Substitutions in a minibinder against a Corynebacterium glutamicum esterase

The target was a Corynebacterium glutamicum protein, or possibly one domain of it, from the group named 5'-nucleotidase/2',3'-cyclic phosphodiesterase and related esterases.

Target sequence: MLKCAVDEAAGGRAQAFVSSGDNIGGSPFQSSILGDEPTLEALNQMGLDYSAVGNHEFDKGYADLSSRVADLADFDYLGANVEGENPDLAPYGISHLDGVKVAFVGTVSQETPMLVNSEGIEGITFTDPLEATNRVADELVGSGAADVVVALYHEGITGTEAWSENIDVVFAGHTH

Starting minibinder sequence: RKEVIIEPKNPHWTILERAIRVVFEQSKDGKTRRFTVFDAKGNELVEFIRTGDDTKITIKDKLNKYRYIVEQ

Folding the sequences together gives this model.
């Protein structure tokens, strides 16, 4: 009943809110709604459900991302192509929308080690984001864990990518 | 199965341009499913209508802020 009038005007439609990454660490164009530090809180208040990690998520290191940032975020970070001795990043998340299992698969640019402080990512490997996206999508659809797959692809699109047939949407979010 | 690639046109995109809303709806008889992608501000970007094996994809973005590639 006390849900705001905006939600009721939306007609109660089942929805998920997701991001392709670079929510923290600073973008030169973050003036759109917030500033620097309250960005996570605003995304929490807007109801963000999942985000791929972007390269800037690693600006203060993986230890910071997996502790302080994870504690502040009400949403989950995803990184299907982020591997290491102690990887706590889930490769995907599932939203149940009107009886449909919608998977969000997150990947980050393989250029990340060249863009961030190497000490903060020691022991972490960034694999091919296209390969990881395709593999996870195939596993999820093949097992029946997902009906619809949305890739949150923090990488540029070249136009030569061979996407799996099991992917419905690719939302890209990395410019070079 | 077809996929749609959505990429911001602005090379210095904002946080809101990096976010989307995904909405799923079913018809009353359950035979038609509508899957819609919106930007963070609620502008409709792309619509998928699936009836049985048929999928109809419509690009709805009137603000021209994103590139779209529709592939099979």
């Amino acid at each position: 009943m006390l849900k705001c009038a905006v939600d009721e005007a939306a007609g109660g439609r089942a929805q998920a809110f997701v991001s392709s990454g670079d929510n923290i660490g600073g973008s030169p164009f973050q003036s759109s709604i917030l500033g620097d530090e309250p960005t996570l809180e605003a995304l929490n208040q807007m109801g963000l459900d999942y985000s791929a990690v972007g390269n800037h998520e690693f600006d203060k290191g993986y230890a910071d991302l997996s502790s302080r940032v994870a504690d502040l975020a009400d949403f989950d970070y995803l990184g299907a192509n982020v591997e290491g001795e102690n990887p706590d990043l889930a490769p995907y998340g599932i939203s149940h929308l009107d009886g449909v299992k919608v998977a969000f698969v997150g990947t980050v640019s393989q250029e990340t080690p060249m863009l961030v402080n190497s000490e903060g990512i020691e022991g972490i490997t960034f694999t091919d984001p296209l390969e990881a996206t395709n593999r996870v999508a195939d596993e999820l659809v093949g097992s029946g864990a997902a009906d619809v797959v949305v890739a949150l692809y923090h990488e540029g699109i070249t136009g030569t990518e061979a996407w799996s047939e099991n992917i419905d949407v690719v939302f890209a979010g990395h410019t070079h | 199965r077809k996929e749609v690639i959505i990429e911001p046109k602005n090379p210095h995109w904002t946080i809101l341009e990096r976010a989307i809303r995904v909405v799923f709806e079913q018809s009353k008889d359950g035979k038609t499913r509508r899957f819609t992608v919106f930007d963070a501000k609620g502008n409709e970007l792309v619509e998928f209508i699936r009836t049985g094996d048929d999928t109809k994809i419509t690009i709805k973005d009137k603000l021209n802020k994103y590139r779209y590639i529709v592939e099979q």

All structures and effects on binding described here came from computation, and none was measured in an experiment.

The first design carried E25→W in the binder's second strand, where the glutamate had formed a salt bridge with target R13. Predicted binding was essentially unchanged, and the starting design remained the parent sequence, the best so far and the basis for the next substitution. The tryptophan still lay against R13, so the charge pair was probably either dispensable or offset by the new contact.

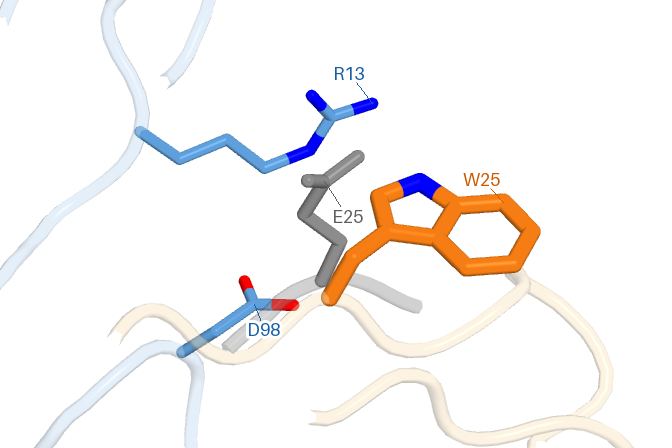
E25→W beside target R13 and D98, with the old side chain in gray, the new one in orange and target residues in blue. Throughout, dashed lines are the polar contacts of just the one model drawn; the discussion ignores those that don't recur across predictions.

H12→V replaced a loop histidine that had rested against target F29. Predicted binding became much weaker, and the substitution was dropped. The binder shifted, bringing the valine against target W163 and V170, while binder V4 lost its backbone hydrogen bonds to target D168 and V170. That loss of strand pairing probably outweighed the new hydrophobic contacts.

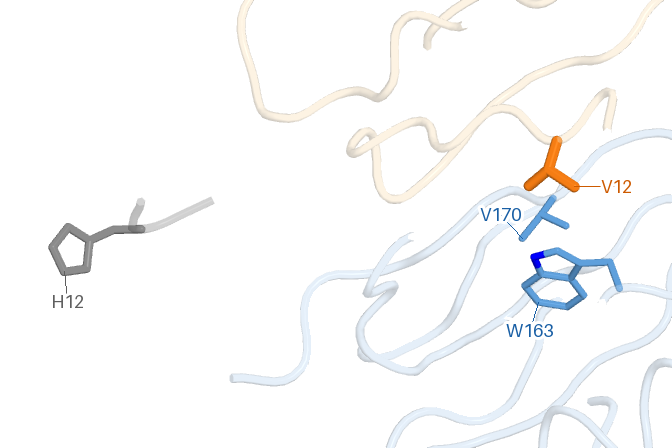
H12→V with target W163 and V170, the old binder superimposed on the new pose.

In the same loop, I15→V shortened a side chain that had contacted target Q30 and T39. This made little difference to predicted binding and was not retained. The valine kept T39 and met target N23 and L43, suggesting that either branched hydrophobic residue could fit this surface.

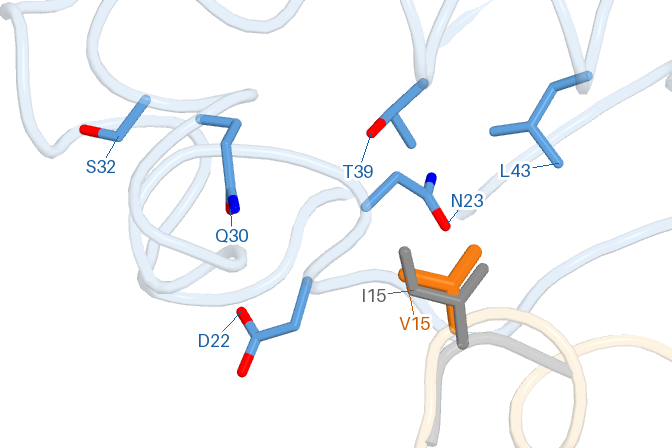
I15→V among target N23, Q30, T39 and L43.

E3→D altered the binder's first strand, where the glutamate had lain against target W163 and D168. Predicted binding stayed level with that of the parent sequence, which was kept. The shorter aspartate only grazed target I167 and D168, implying that the glutamate's contacts had brought little net benefit.

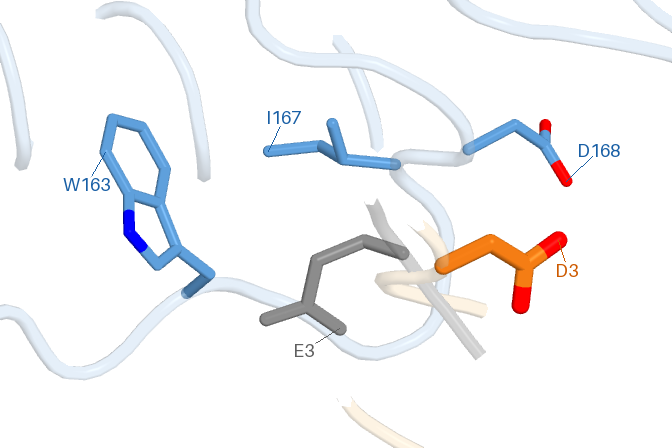
E3→D near target W163, I167 and D168.

In the sixth strand, I69→S replaced an isoleucine in marginal contact with target I157. No appreciable change in predicted binding followed, and the isoleucine stayed. The serine had no persistent partner, and binder E7 lost contact with target A172. Position 69 seemed peripheral to the interface.

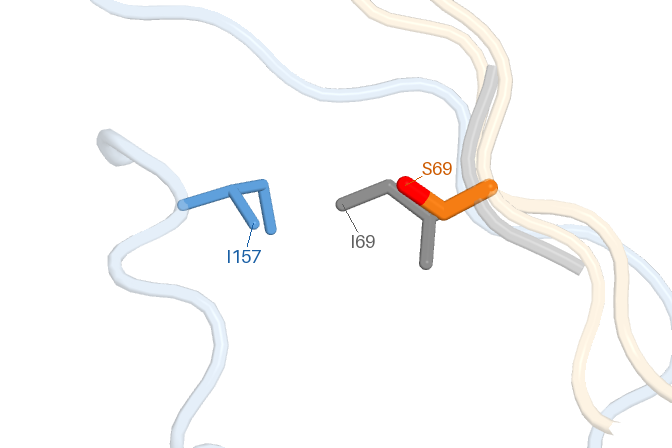
I69→S beside target I157.

R18→V changed the loop residue just before the second strand. The arginine had hydrogen-bonded through its backbone to target S19 and S20, bonded to the backbone of G21 and leaned against D22. Predicted binding was weaker, so the arginine was kept. Valine preserved backbone bonds to S19 and S20 but lost G21 and D22, probably because a short, nonpolar side chain could neither reach nor complement this acidic target loop.

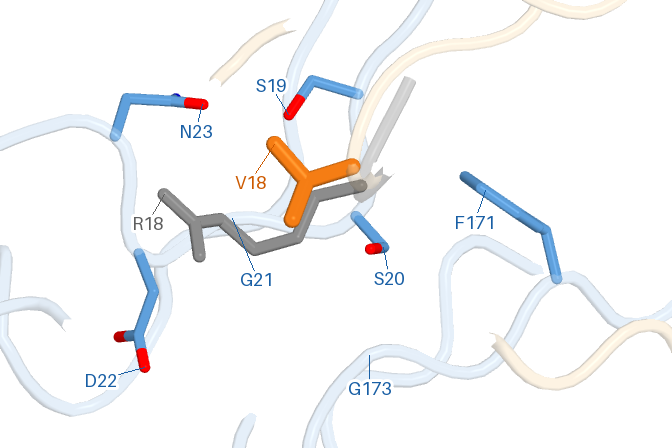
R18→V alongside target S19, S20, G21 and D22.

I6→M fell in the first strand, where the isoleucine had touched target F171 and paired its backbone with V170 and A172. The design matched the parent sequence in predicted binding and was set aside. Methionine maintained all these interactions, consistent with another hydrophobic side chain serving equally well. Elsewhere, binder V23 and E25 lost contact with target R13.

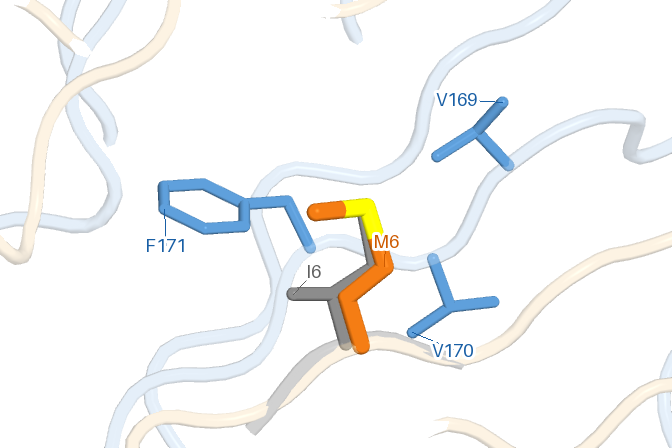
I6→M with target V169, V170 and F171.

At the binder's N terminus, R1→A removed an arginine that had formed a salt bridge with target D168 and a hydrogen bond to the backbone of D147. Predicted binding hardly moved, and the parent sequence stood. Alanine made no lasting contact, and the salt bridge from binder R50 to D168 also disappeared. These charge pairs apparently contributed little, as is common when they are exposed to water.

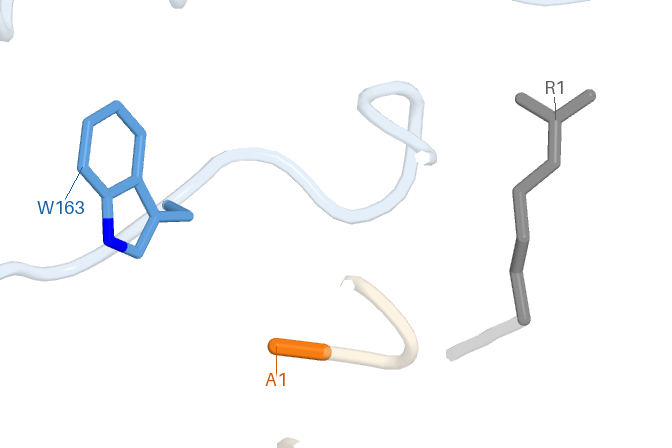
R1→A with target W163, the old binder superimposed on the new pose.

E7→D shortened a first-strand residue that had contacted target I157 and A172 and hydrogen-bonded to the I157 backbone. Predicted binding was about the same, and the substitution was not carried forward. Aspartate retained both neighbours without the hydrogen bond, which therefore appeared inessential.

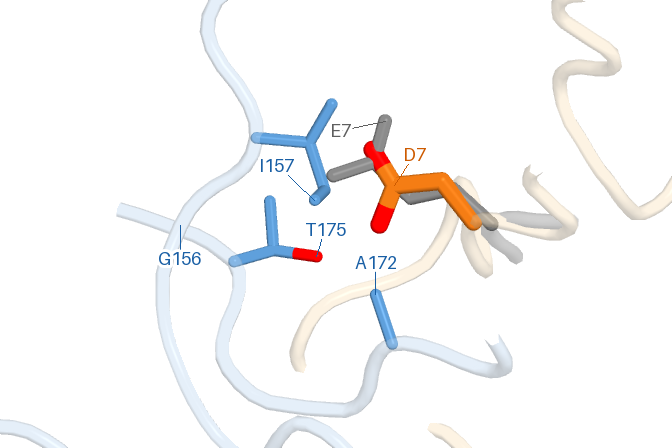
E7→D near target G156, I157, A172 and T175.

E3→R reversed the charge of the first-strand glutamate lying against target W163 and D168. Predicted binding was stronger, and this design became the parent sequence. Arginine kept both contacts and added hydrogen bonds to the backbone of target S164 and I167, while neighbouring binder V4 gained contact with target V169. A long, positive side chain able to donate hydrogen bonds probably suited the carbonyls and acidic residues of this loop better than either glutamate or aspartate.

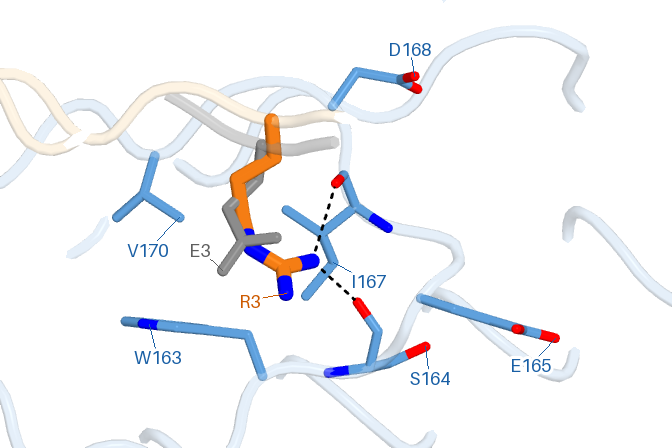
E3→R among target W163, S164, I167 and D168.

With R3 in place, W13→P replaced a loop tryptophan that touched target G173. The substitution strengthened predicted binding and joined R3 in the parent sequence. Proline sat against target T175, and binder V22 regained a contact with target F104 seen in the starting design. Proline's restricted backbone may have favored a suitable loop shape, although the contacts alone did not explain the gain.

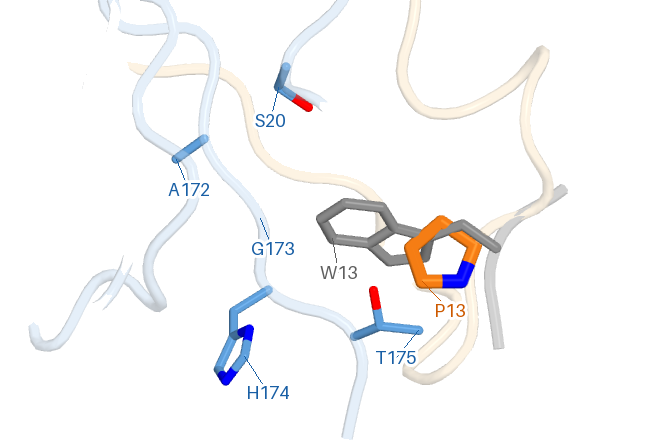
W13→P beside target G173, H174 and T175.

F24→I changed a second-strand residue that had nestled among target L97, V100, V102 and V148 while pairing its backbone with A14. Predicted binding was comparable to that of the parent sequence, so phenylalanine remained. Isoleucine held on to L97, V100 and V102 but lost V148 and the backbone pairing. Binder F35 now reached V148, perhaps compensating for the smaller side chain.

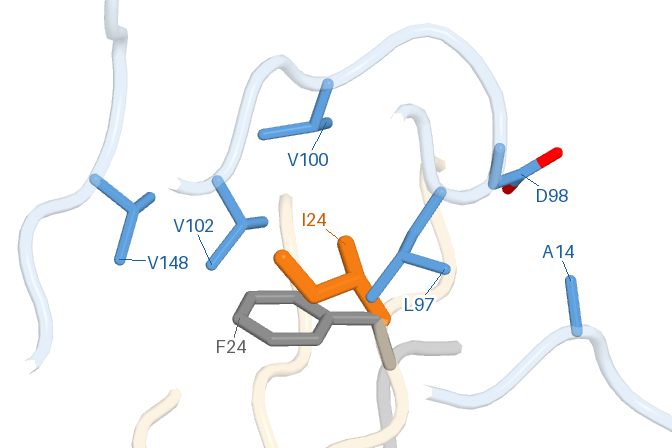
F24→I with target A14, L97, V100, V102 and V148.

K2→G removed a side chain near the binder's N terminus, at a position that had only brushed target D168. The effect on predicted binding was negligible, and lysine was retained. Glycine made similarly faint contact and binder R3 came against target I167, suggesting that the lysine had offered the interface little.

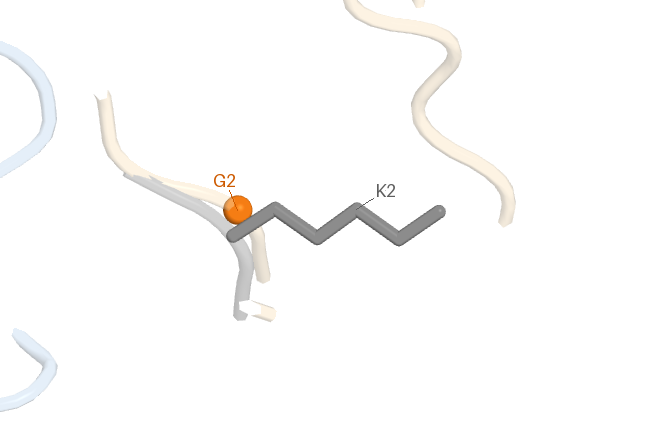
K2→G, with no target residue near enough to be drawn.

I6→P placed proline in the first strand, at the residue that contacted target F171 and shared backbone hydrogen bonds with V170 and A172. Predicted binding was far weaker, and the design was discarded. The binder could not be placed reliably on the target, leaving its contacts uncertain. Proline lacks an amide hydrogen and fits poorly within a strand, so it likely disrupted the pairing between the chains.

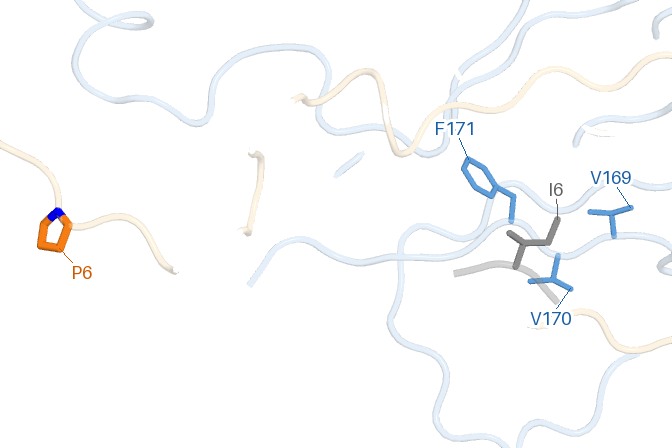
I6→P with target V169, V170 and F171, the variant superimposed on the pose of the parent sequence.

I6→K put a charged residue in place of the same isoleucine beside target F171. This weakened predicted binding greatly, and the parent sequence was kept. Position 6 no longer engaged the target consistently, binder E7 lost its packing against target I157, and binder R18 lost backbone hydrogen bonds to target S19 and S20. Since the similarly long methionine had been tolerated, the likely cause was the cost of burying a charge at a hydrophobic site.

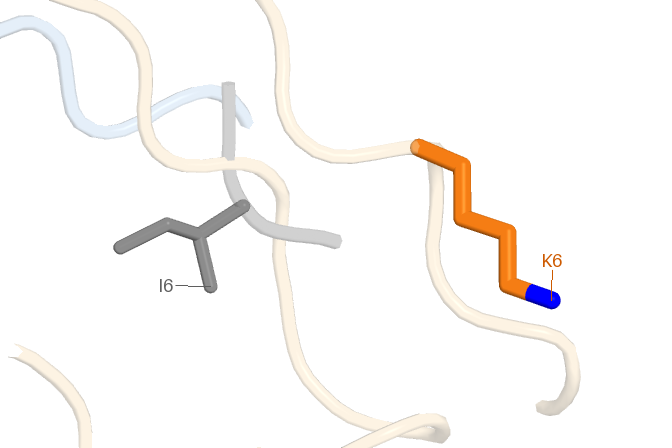
I6→K, with the old binder superimposed on the new pose and no target residue near enough to be drawn.

R1→M replaced the terminal arginine, which in this parent sequence made only glancing contact with target D168. Predicted binding was neither clearly stronger nor weaker, and the substitution was not adopted. Methionine lay against target E165. Together with the alanine result, this suggested that position 1 was permissive.

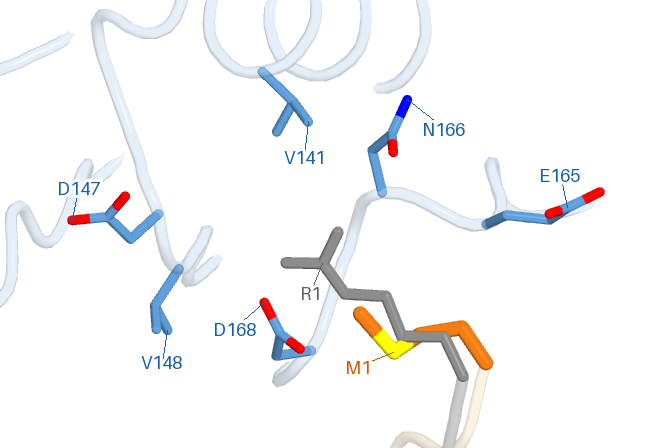
R1→M near target D147, E165, N166 and D168.

The best design overall combined E3→R and W13→P. Its predicted binding was much stronger than that of the starting design, and its interface was modelled with confidence.

Final minibinder sequence: RKRVIIEPKNPHPTILERAIRVVFEQSKDGKTRRFTVFDAKGNELVEFIRTGDDTKITIKDKLNKYRYIVEQ

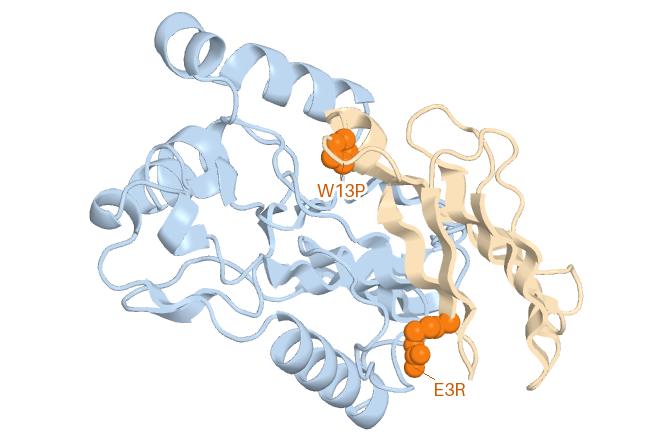
The final complex, with the target in pale blue, the binder in pale orange and the side chains introduced by E3→R and W13→P as orange spheres.

The predictions favored a binder that paired its backbone with the target along two segments: binder V4 and I6 with target D168 to A172, and binder R18, I20, V22 and F24 with target A14 to S20. Hydrophobic side chains accompanied this pairing. Isoleucine or methionine suited position 6 against target F171, and phenylalanine or isoleucine suited position 24 beside target L97, V100 and V102. Binder I5, I20 and V22 also made nonpolar contacts, although they were never varied. At the target's polar loops, the predictions preferred arginine at binder positions 3 and 18, within reach of backbone carbonyls and aspartates, and they preferred proline to tryptophan at position 13.

Binder positions 1, 2, 7, 15, 25 and 69 tolerated the substitutions tried, and the salt bridges lost in those designs mattered little. The changes to avoid, according to the predictions, were valine at position 18 and, above all, proline or lysine at position 6 and valine at position 12, each of which appeared to undo pairing between the binder's first strand and the target.